# Reading a minibinder interface through its substitutions

The target is phosphopantetheine adenylyltransferase from Bdellovibrionales.

Target sequence: MKAAVYSGSFDPITLGHVDIIRRVQPFFQPLTVLVASAEGKQYFFSLEERVNLVKKSLDGLNVEVQACPGLVVDKARELGAQVLIRGLRGVSDFENERAMAQLNKKLAPEIETFFVFSSPEQAATSSRLVKEIARGGGALEGLLPQPVIEALKKRRVL

Starting minibinder: MKKVFKLVNELLREVKDGEDNLERFLEILEEIAPNVFESYEGGEEQYAAVIGNFLFEMKLYEDENGEHYADLFVENEKTGKTASKTAKLER

In silico complex, binder last:
């Protein structure tokens, strides 16, 4: 089976991310989840915190989890990945991601980009998540893995 | 799963060899779809891939009668040519 990476910031990981990872895992061996950190971007959780939350949230799945503080495509090449997987929520995301995939193909011709779309229900989750965190989080069990909910409570966001 | 991997490799090879045969690409997608369906859990599941100059799409779904389908699509992004097919899936 082809080696693949699935990359994202995961700040934090959501049930939408978990669903995508679960759906694609059977097609790739190994599947490595890369927790990305872009220079100049501010994150709610540190890279170490995000990696730990991803590991806990994916417990029981046949995946590897690694930090990726540099370029995702460089890490993917280092891991010998042949496929880079991106999760998408909508058409405007897809247009930008198609353009990025063509650029990545020029930089690393051996790596192809696959896209997995969120369900319509989960596509709306991002906006609701922000609102629920701001309001003290009464409905987060349907949006976030339990380890993430516990981490938010520990930081007194909830 | 090993069959899906073989079929994906065949698709990658066909694109790499410079073939612009959208109907052949669609036939390979149709052979892949049952293997993707083995992991289908309901609702709509949509996938895409950009390989070379081509966009490939697959959408798995269930109709009101519980019948399952794959909508398959390929586009040559340089020429704008497309091909598509709907295949019925069996459990």

Every structure and binding outcome here was predicted from modeled complexes, not measured.

## Design 1

The binder's substitutions were F to L at position 5, V to Y at 8 and Q to W at 46. F5 had rested against target M1 and K2, and V8 against target F114. Q46 had leaned on target F117 and paired with it backbone to backbone.

The variant showed reduced predicted binding, so the starting design remained the incumbent. No reliable complex emerged. Crowding by the new rings was possible, but no single cause could be identified.

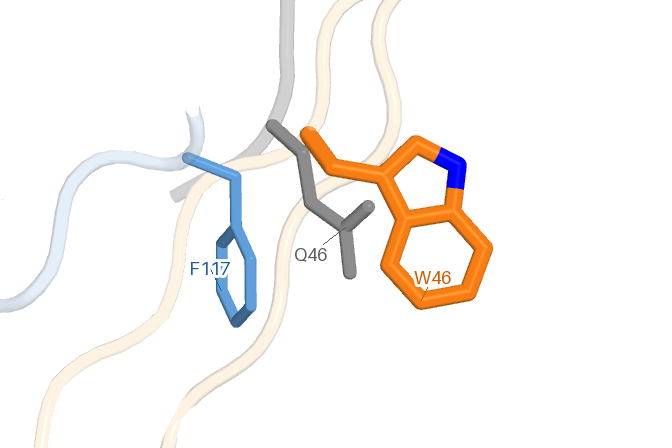
Q to W at 46 near target F117, overlaid on the incumbent's pose, with the old side chain gray, the new orange and target residues blue. Each close-up shows one of several predicted models, with close polar atoms joined by dashes; the text counts only contacts that most of the models share.

## Design 2

This design substituted F to I at position 5, E to D at 45 and E to R at 77. F5 had contacted target M1 and K2, and E45 target R23. E77 had formed a salt bridge with target R98 and a hydrogen bond to target Q102.

The set was a predicted loss for binding, and its placement was uncertain. Arginine at 77 would face another positive charge, so repulsion may have contributed.

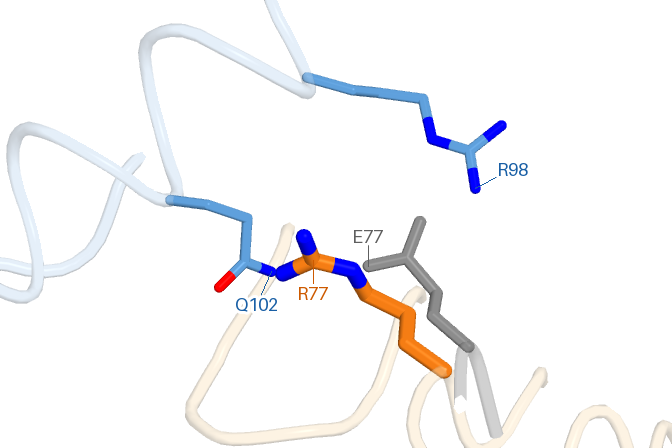
E to R at 77, overlaid on the incumbent's pose, with target R98 and Q102.

## Design 3

The substitutions were A to F at position 48, A to R at 49 and L to H at 55. A48 had touched target F94 and F115, hydrogen-bonding to the latter's backbone. A49 had touched target F114, and L55 target F94.

The variant was predicted to lower affinity and found no dependable pose. Bulky or polar groups may have fitted poorly where the binder's strand met these aromatic rings.

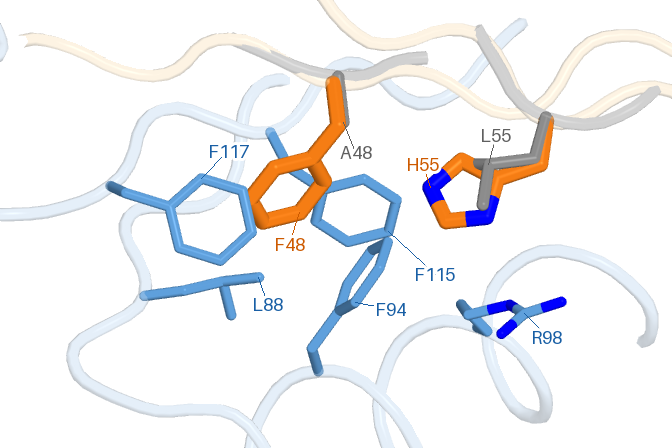
A to F at 48 and L to H at 55, overlaid on the incumbent's pose, with target F94, F115 and F117.

## Design 4

Next came F to S at position 5, A to I at 48 and E to Y at 75. F5 had lain against target M1 and K2, A48 had met target F94 and F115, and E75 had only grazed target R98.

This binder was expected to bind less tightly than the incumbent, and its contacts were unresolved. Enlarging position 48 was again a suspect, as was removing the ring at 5.

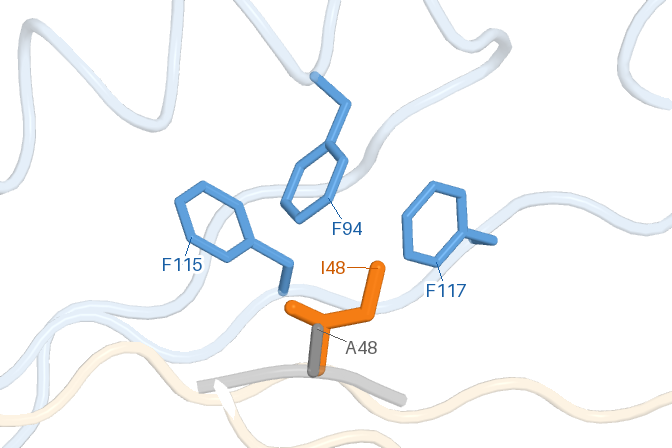
A to I at 48, overlaid on the incumbent's pose, with target F94, F115 and F117.

## Design 5

This design combined V to F at position 4, V to Q at 8 and E to D at 45. The original residues had contacted target F27, F114 and R23, respectively.

The variant showed weaker modeled binding, without a trustworthy pose. Glutamine put a polar amide at a hydrophobic contact and aspartate shortened the acid's reach, either of which could have mattered.

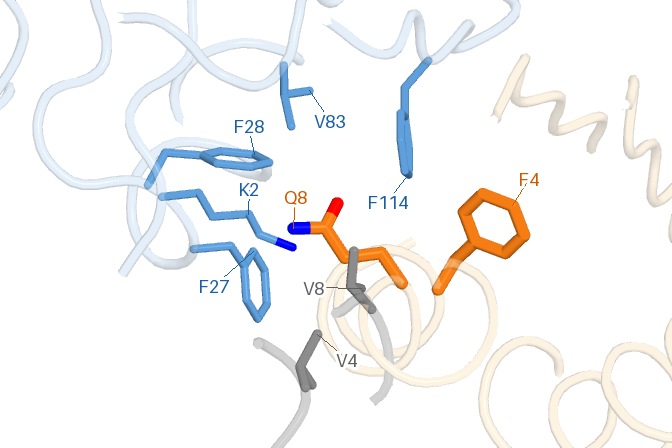
V to F at 4 and V to Q at 8, with target F27, F28 and F114.

## Design 6

The substitutions were L to Y at position 12, Q to Y at 46 and E to Q at 77. L12 had touched target K2 and E112, Q46 had paired with target F117, and E77 had engaged target R98 and Q102.

Together they were a computed loss for binding, with no clear docking arrangement. Glutamine can hydrogen-bond but cannot form a salt bridge, which offered one possible reason.

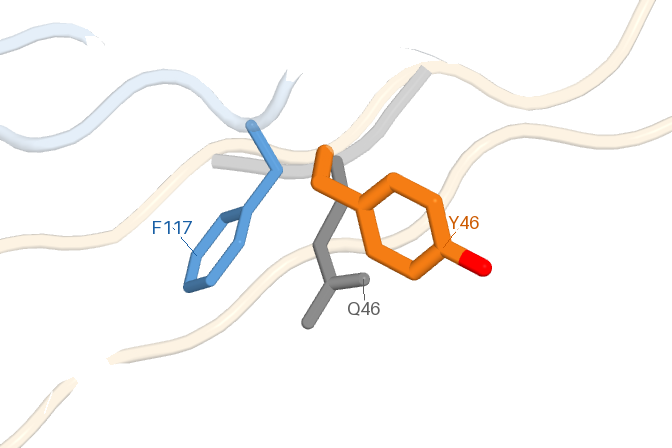
Q to Y at 46, overlaid on the incumbent's pose, with target F117.

## Design 7

Here the binder received F to L at position 5, V to E at 50 and L to V at 60. F5 had touched target M1 and K2, V50 had paired with the backbone of target T113, and L60 had lacked any consistent target contact.

The prediction classed this variant as affinity-lowering and could not place it reliably. A partly buried charge at 50 may have been costly. Like its predecessors, this design was set aside.

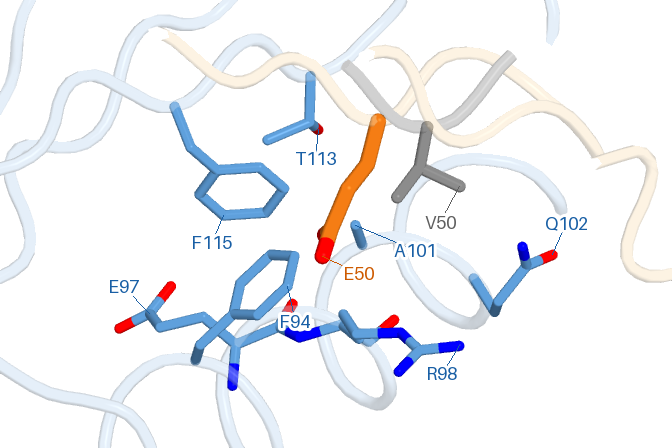
V to E at 50, overlaid on the incumbent's pose, with target R98, A101, T113 and F115.

## Design 8

The only substitution was Q to R at position 46, where glutamine had lain against target F117 and hydrogen-bonded to its backbone.

This binder was predicted to bind far more tightly and became the incumbent. R46 kept the same contacts. Elsewhere, binder R24 gained contacts with target E110 and E112, while binder V4, F5 and N9 lost theirs with target F27, M1 and K2, respectively. Arginine's long, flat-ended side chain can lie well against an aromatic ring, but the contacts did not explain so large a gain.

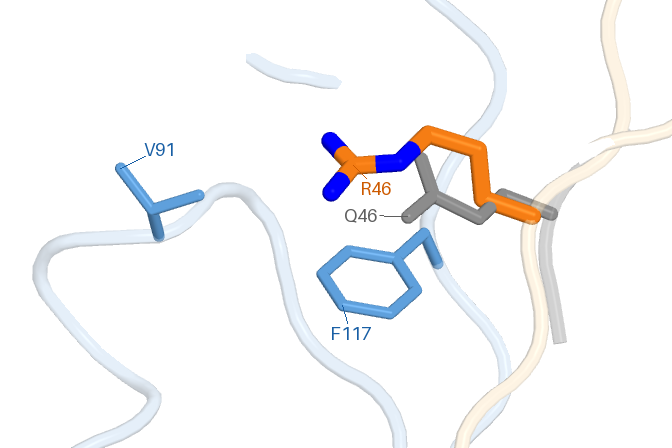
Q to R at 46, with target V91 and F117.

## Design 9

The substitutions were E to Y at position 31, R to A at 46 and Y to S at 47. E31 had hydrogen-bonded to target M1's backbone and formed a salt bridge with target K2. R46 had paired with target F117, and Y47 had rested on target V116.

The variant showed greatly reduced predicted binding, and no credible complex formed. Losing an ion pair while trimming two large strand residues probably removed too much support.

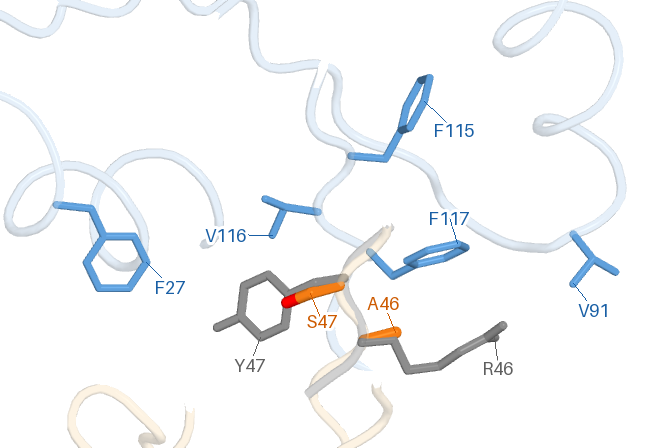
R to A at 46 and Y to S at 47, overlaid on the incumbent's pose, with target V116 and F117.

## Design 10

This design carried E to A at position 31, I to T at 32 and A to V at 48. E31 had engaged target M1 and K2, I32 target F28 and F114, and A48 target F94 and F115.

The combination was a large predicted loss for binding, with an unreliable pose. Every enlargement at 48 had now accompanied a setback, suggesting limited room, although none was tested alone.

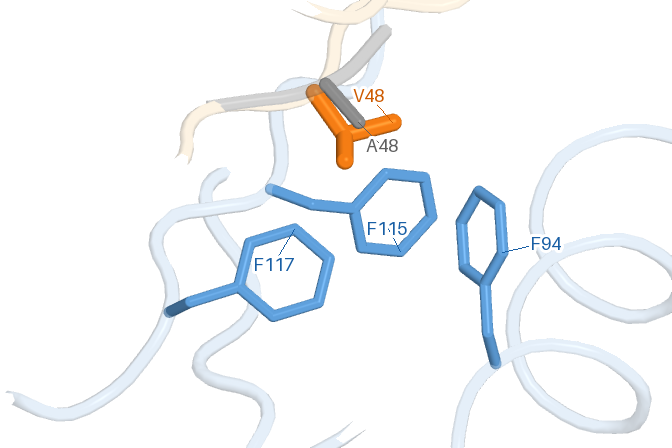
A to V at 48, overlaid on the incumbent's pose, with target F94, F115 and F117.

## Design 11

The single substitution was E to W at position 45. In the incumbent, this glutamate had only brushed target R23.

The variant was modeled as strongly affinity-lowering, with no well-defined complex. So light a contact hardly explained the result. Perhaps the acid offered useful attraction at a distance, or the indole did not fit.

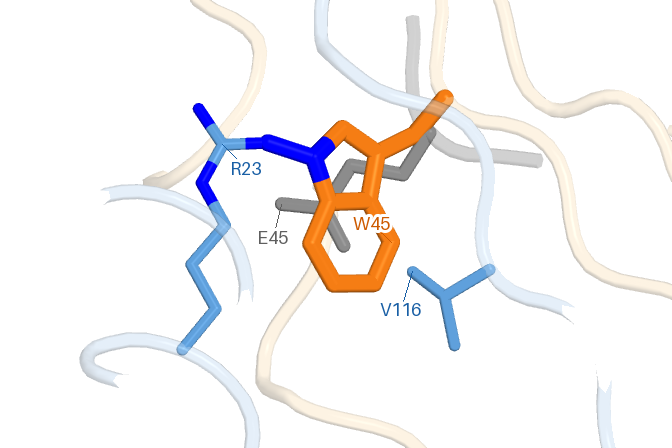
E to W at 45, with target R23 and V116.

## Design 12

The substitutions were R to Y at position 24, E to Q at 27 and V to G at 50. R24 had touched target E110 and E112, hydrogen-bonding to the former's backbone. E27 had skimmed target K2, while V50 had touched target A101 and paired with target T113.

This binder was expected to bind far less tightly than the incumbent, and its position was uncertain. Flexible glycine may have loosened the pairing strand, while two complementary charges also disappeared.

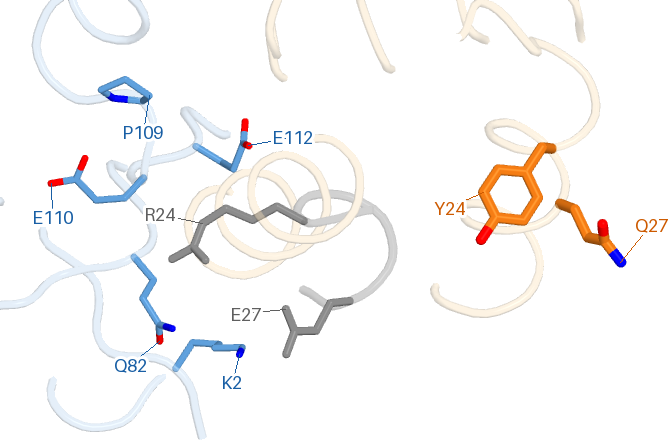
R to Y at 24 and E to Q at 27, overlaid on the incumbent's pose, with target K2, E110 and E112.

## Design 13

This design made I to V at position 28, R to M at 46 and E to Y at 77. I28 had touched target K2, E112 and F114, R46 had paired with target F117, and E77 had engaged target R98 and Q102.

The variant showed reduced computed binding and was dropped. V28 exchanged target E112 for target V83, and M46 preserved the contacts with target F117. Y77 touched and hydrogen-bonded to target R98, but the salt bridge and the bond to target Q102 were gone, plausibly contributing to the decline.

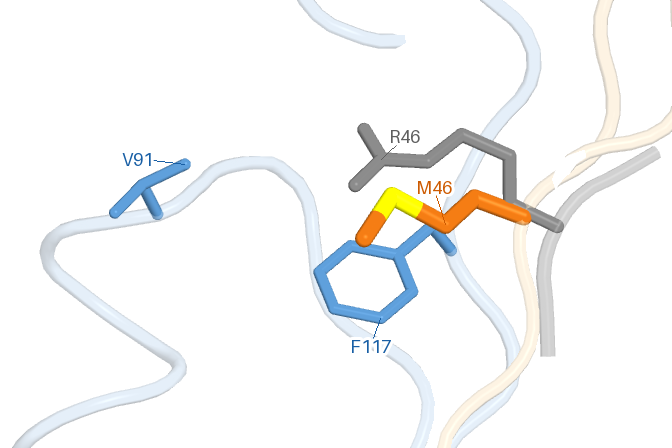
R to M at 46, with target V91 and F117.

## Design 14

The substitutions were N to D at position 9, L to F at 12 and V to L at 50. Neither N9 nor L12 had held a persistent target contact in the incumbent. V50 had touched target A101 and paired with target T113.

The set was a large predicted gain for binding and became the incumbent. The pose shifted. D9 hydrogen-bonded to target M1's backbone and formed a salt bridge with target K2, while F12 met target K2, V83 and E112. L50 kept its backbone pairing and reached target R98 and F115. Binder V4 and F5 engaged target F27, while binder R24 let go. Closer engagement of the first helix probably helped, though no substitution could be credited individually.

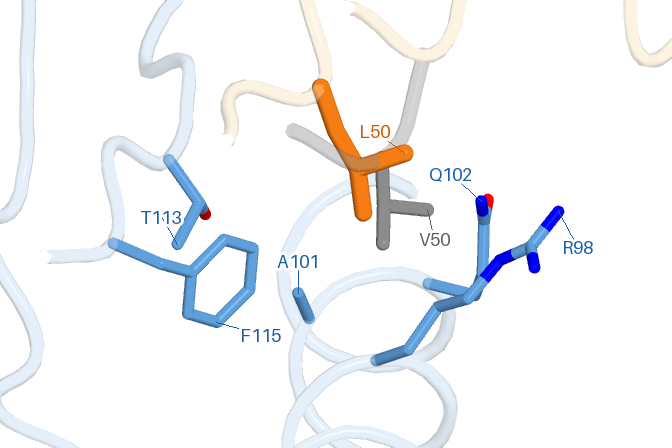
V to L at 50, with target R98, A101, T113 and F115.

## Design 15

Next were V to L at position 4, F to Y at 5 and P to K at 34. V4 had touched target P26 and F27, and F5 had spanned target M1 and P26 through Q29. P34 had made no lasting target contact.

The variant was predicted to enhance affinity and became the incumbent. L4 kept both partners, Y5 touched target M1 and paired with target P26's backbone, and K34 stayed clear. Binder E45 gained a salt bridge with target R23, while binder D9 lost its bridge and binder L50 left target R98. These trades did not clearly explain the gain; removing proline may also have steadied the binder's second helix.

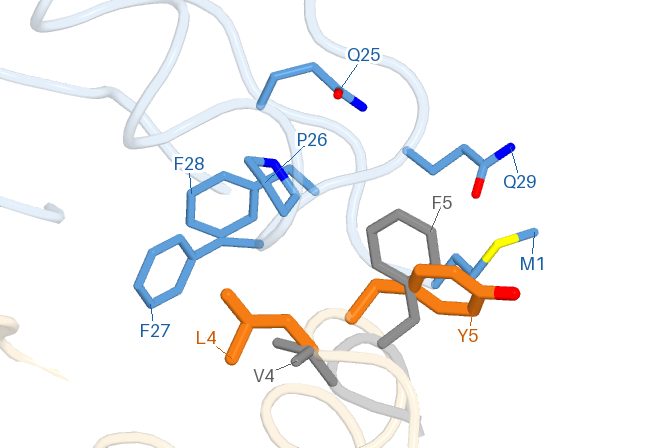
V to L at 4 and F to Y at 5, with target M1, P26 and F27.

## Design 16

The substitutions were L to S at position 4, L to F at 50 and E to T at 57. L4 had touched target P26 and F27, L50 had met target T113 and F115, and E57 had grazed target F94.

This binder was predicted to bind less tightly and was not kept. S4 retained its partners, F50 added target R98 and A101, and T57 made no stable contact. Binder Y5 reached target F27 and binder L55 target F94, but binder I51 lost target E112 and binder E77 its bond to target Q102. Serine may have buried too little surface, or phenylalanine may have displaced its neighbors.

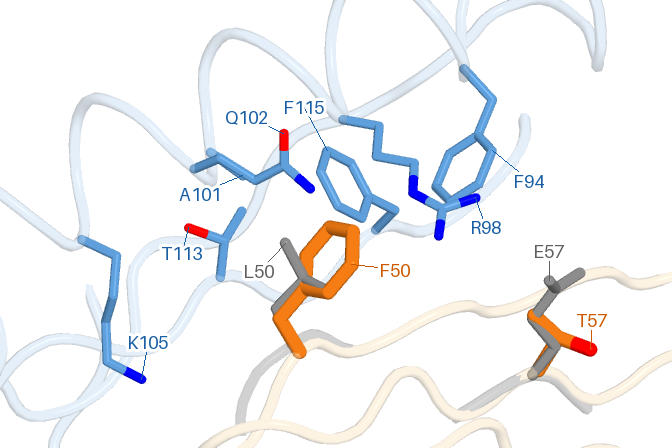
L to F at 50 and E to T at 57, with target F94, R98, A101 and F115.

## Design 17

This design substituted F to L at position 12, R to Q at 46 and I to R at 51. F12 had contacted target K2 and E112, R46 target F117, and I51 target E112.

The variant showed sharply reduced predicted binding and no convincing pose, so it was discarded. Reversing the favorable substitution of design 8 probably contributed, though the other two could not be excluded.

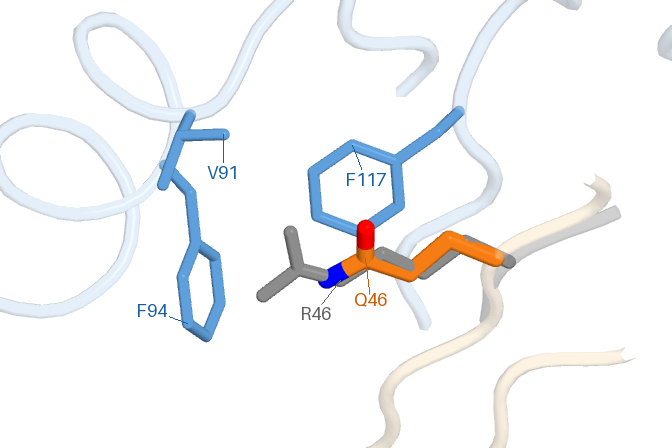
R to Q at 46, overlaid on the incumbent's pose, with target V91, F94 and F117.

## What the target favored

Design 15 was the best overall, with a confidently modeled interface and far stronger predicted binding than the start. It carried L4, Y5, D9, F12, K34, R46 and L50 as its substitutions.

Final sequence: MKKLYKLVDELFREVKDGEDNLERFLEILEEIAKNVFESYEGGEERYAALIGNFLFEMKLYEDENGEHYADLFVENEKTGKTASKTAKLER

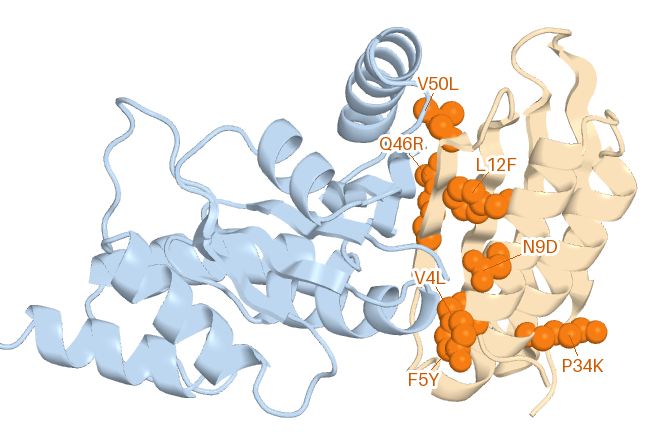
The whole final complex, with the target pale blue, the binder pale orange and substituted side chains as orange spheres.

The predictions favored a binder strand at positions 46 to 50, paired with the backbone of target T113, F115 and F117. Arginine at 46 had the clearest support, having been tested alone. The best design also used tyrosine at 47, small alanines at 48 and 49, and medium hydrophobic residues at 50 and 51.

On the binder's first helix, the models favored hydrophobic residues at 4 and 8 against target F27, aromatics at 5 and 12 near target M1 and K2, and aspartate at 9 bonding to target M1. Binder glutamates complemented the target's arginines, with 45 facing R23 and both 75 and 77 facing R98.

The predictions argued against tryptophan at binder position 45. More tentatively, because these substitutions came in groups, they disfavored enlarging 48, placing charge or glycine at 50, and giving up the acid at 77.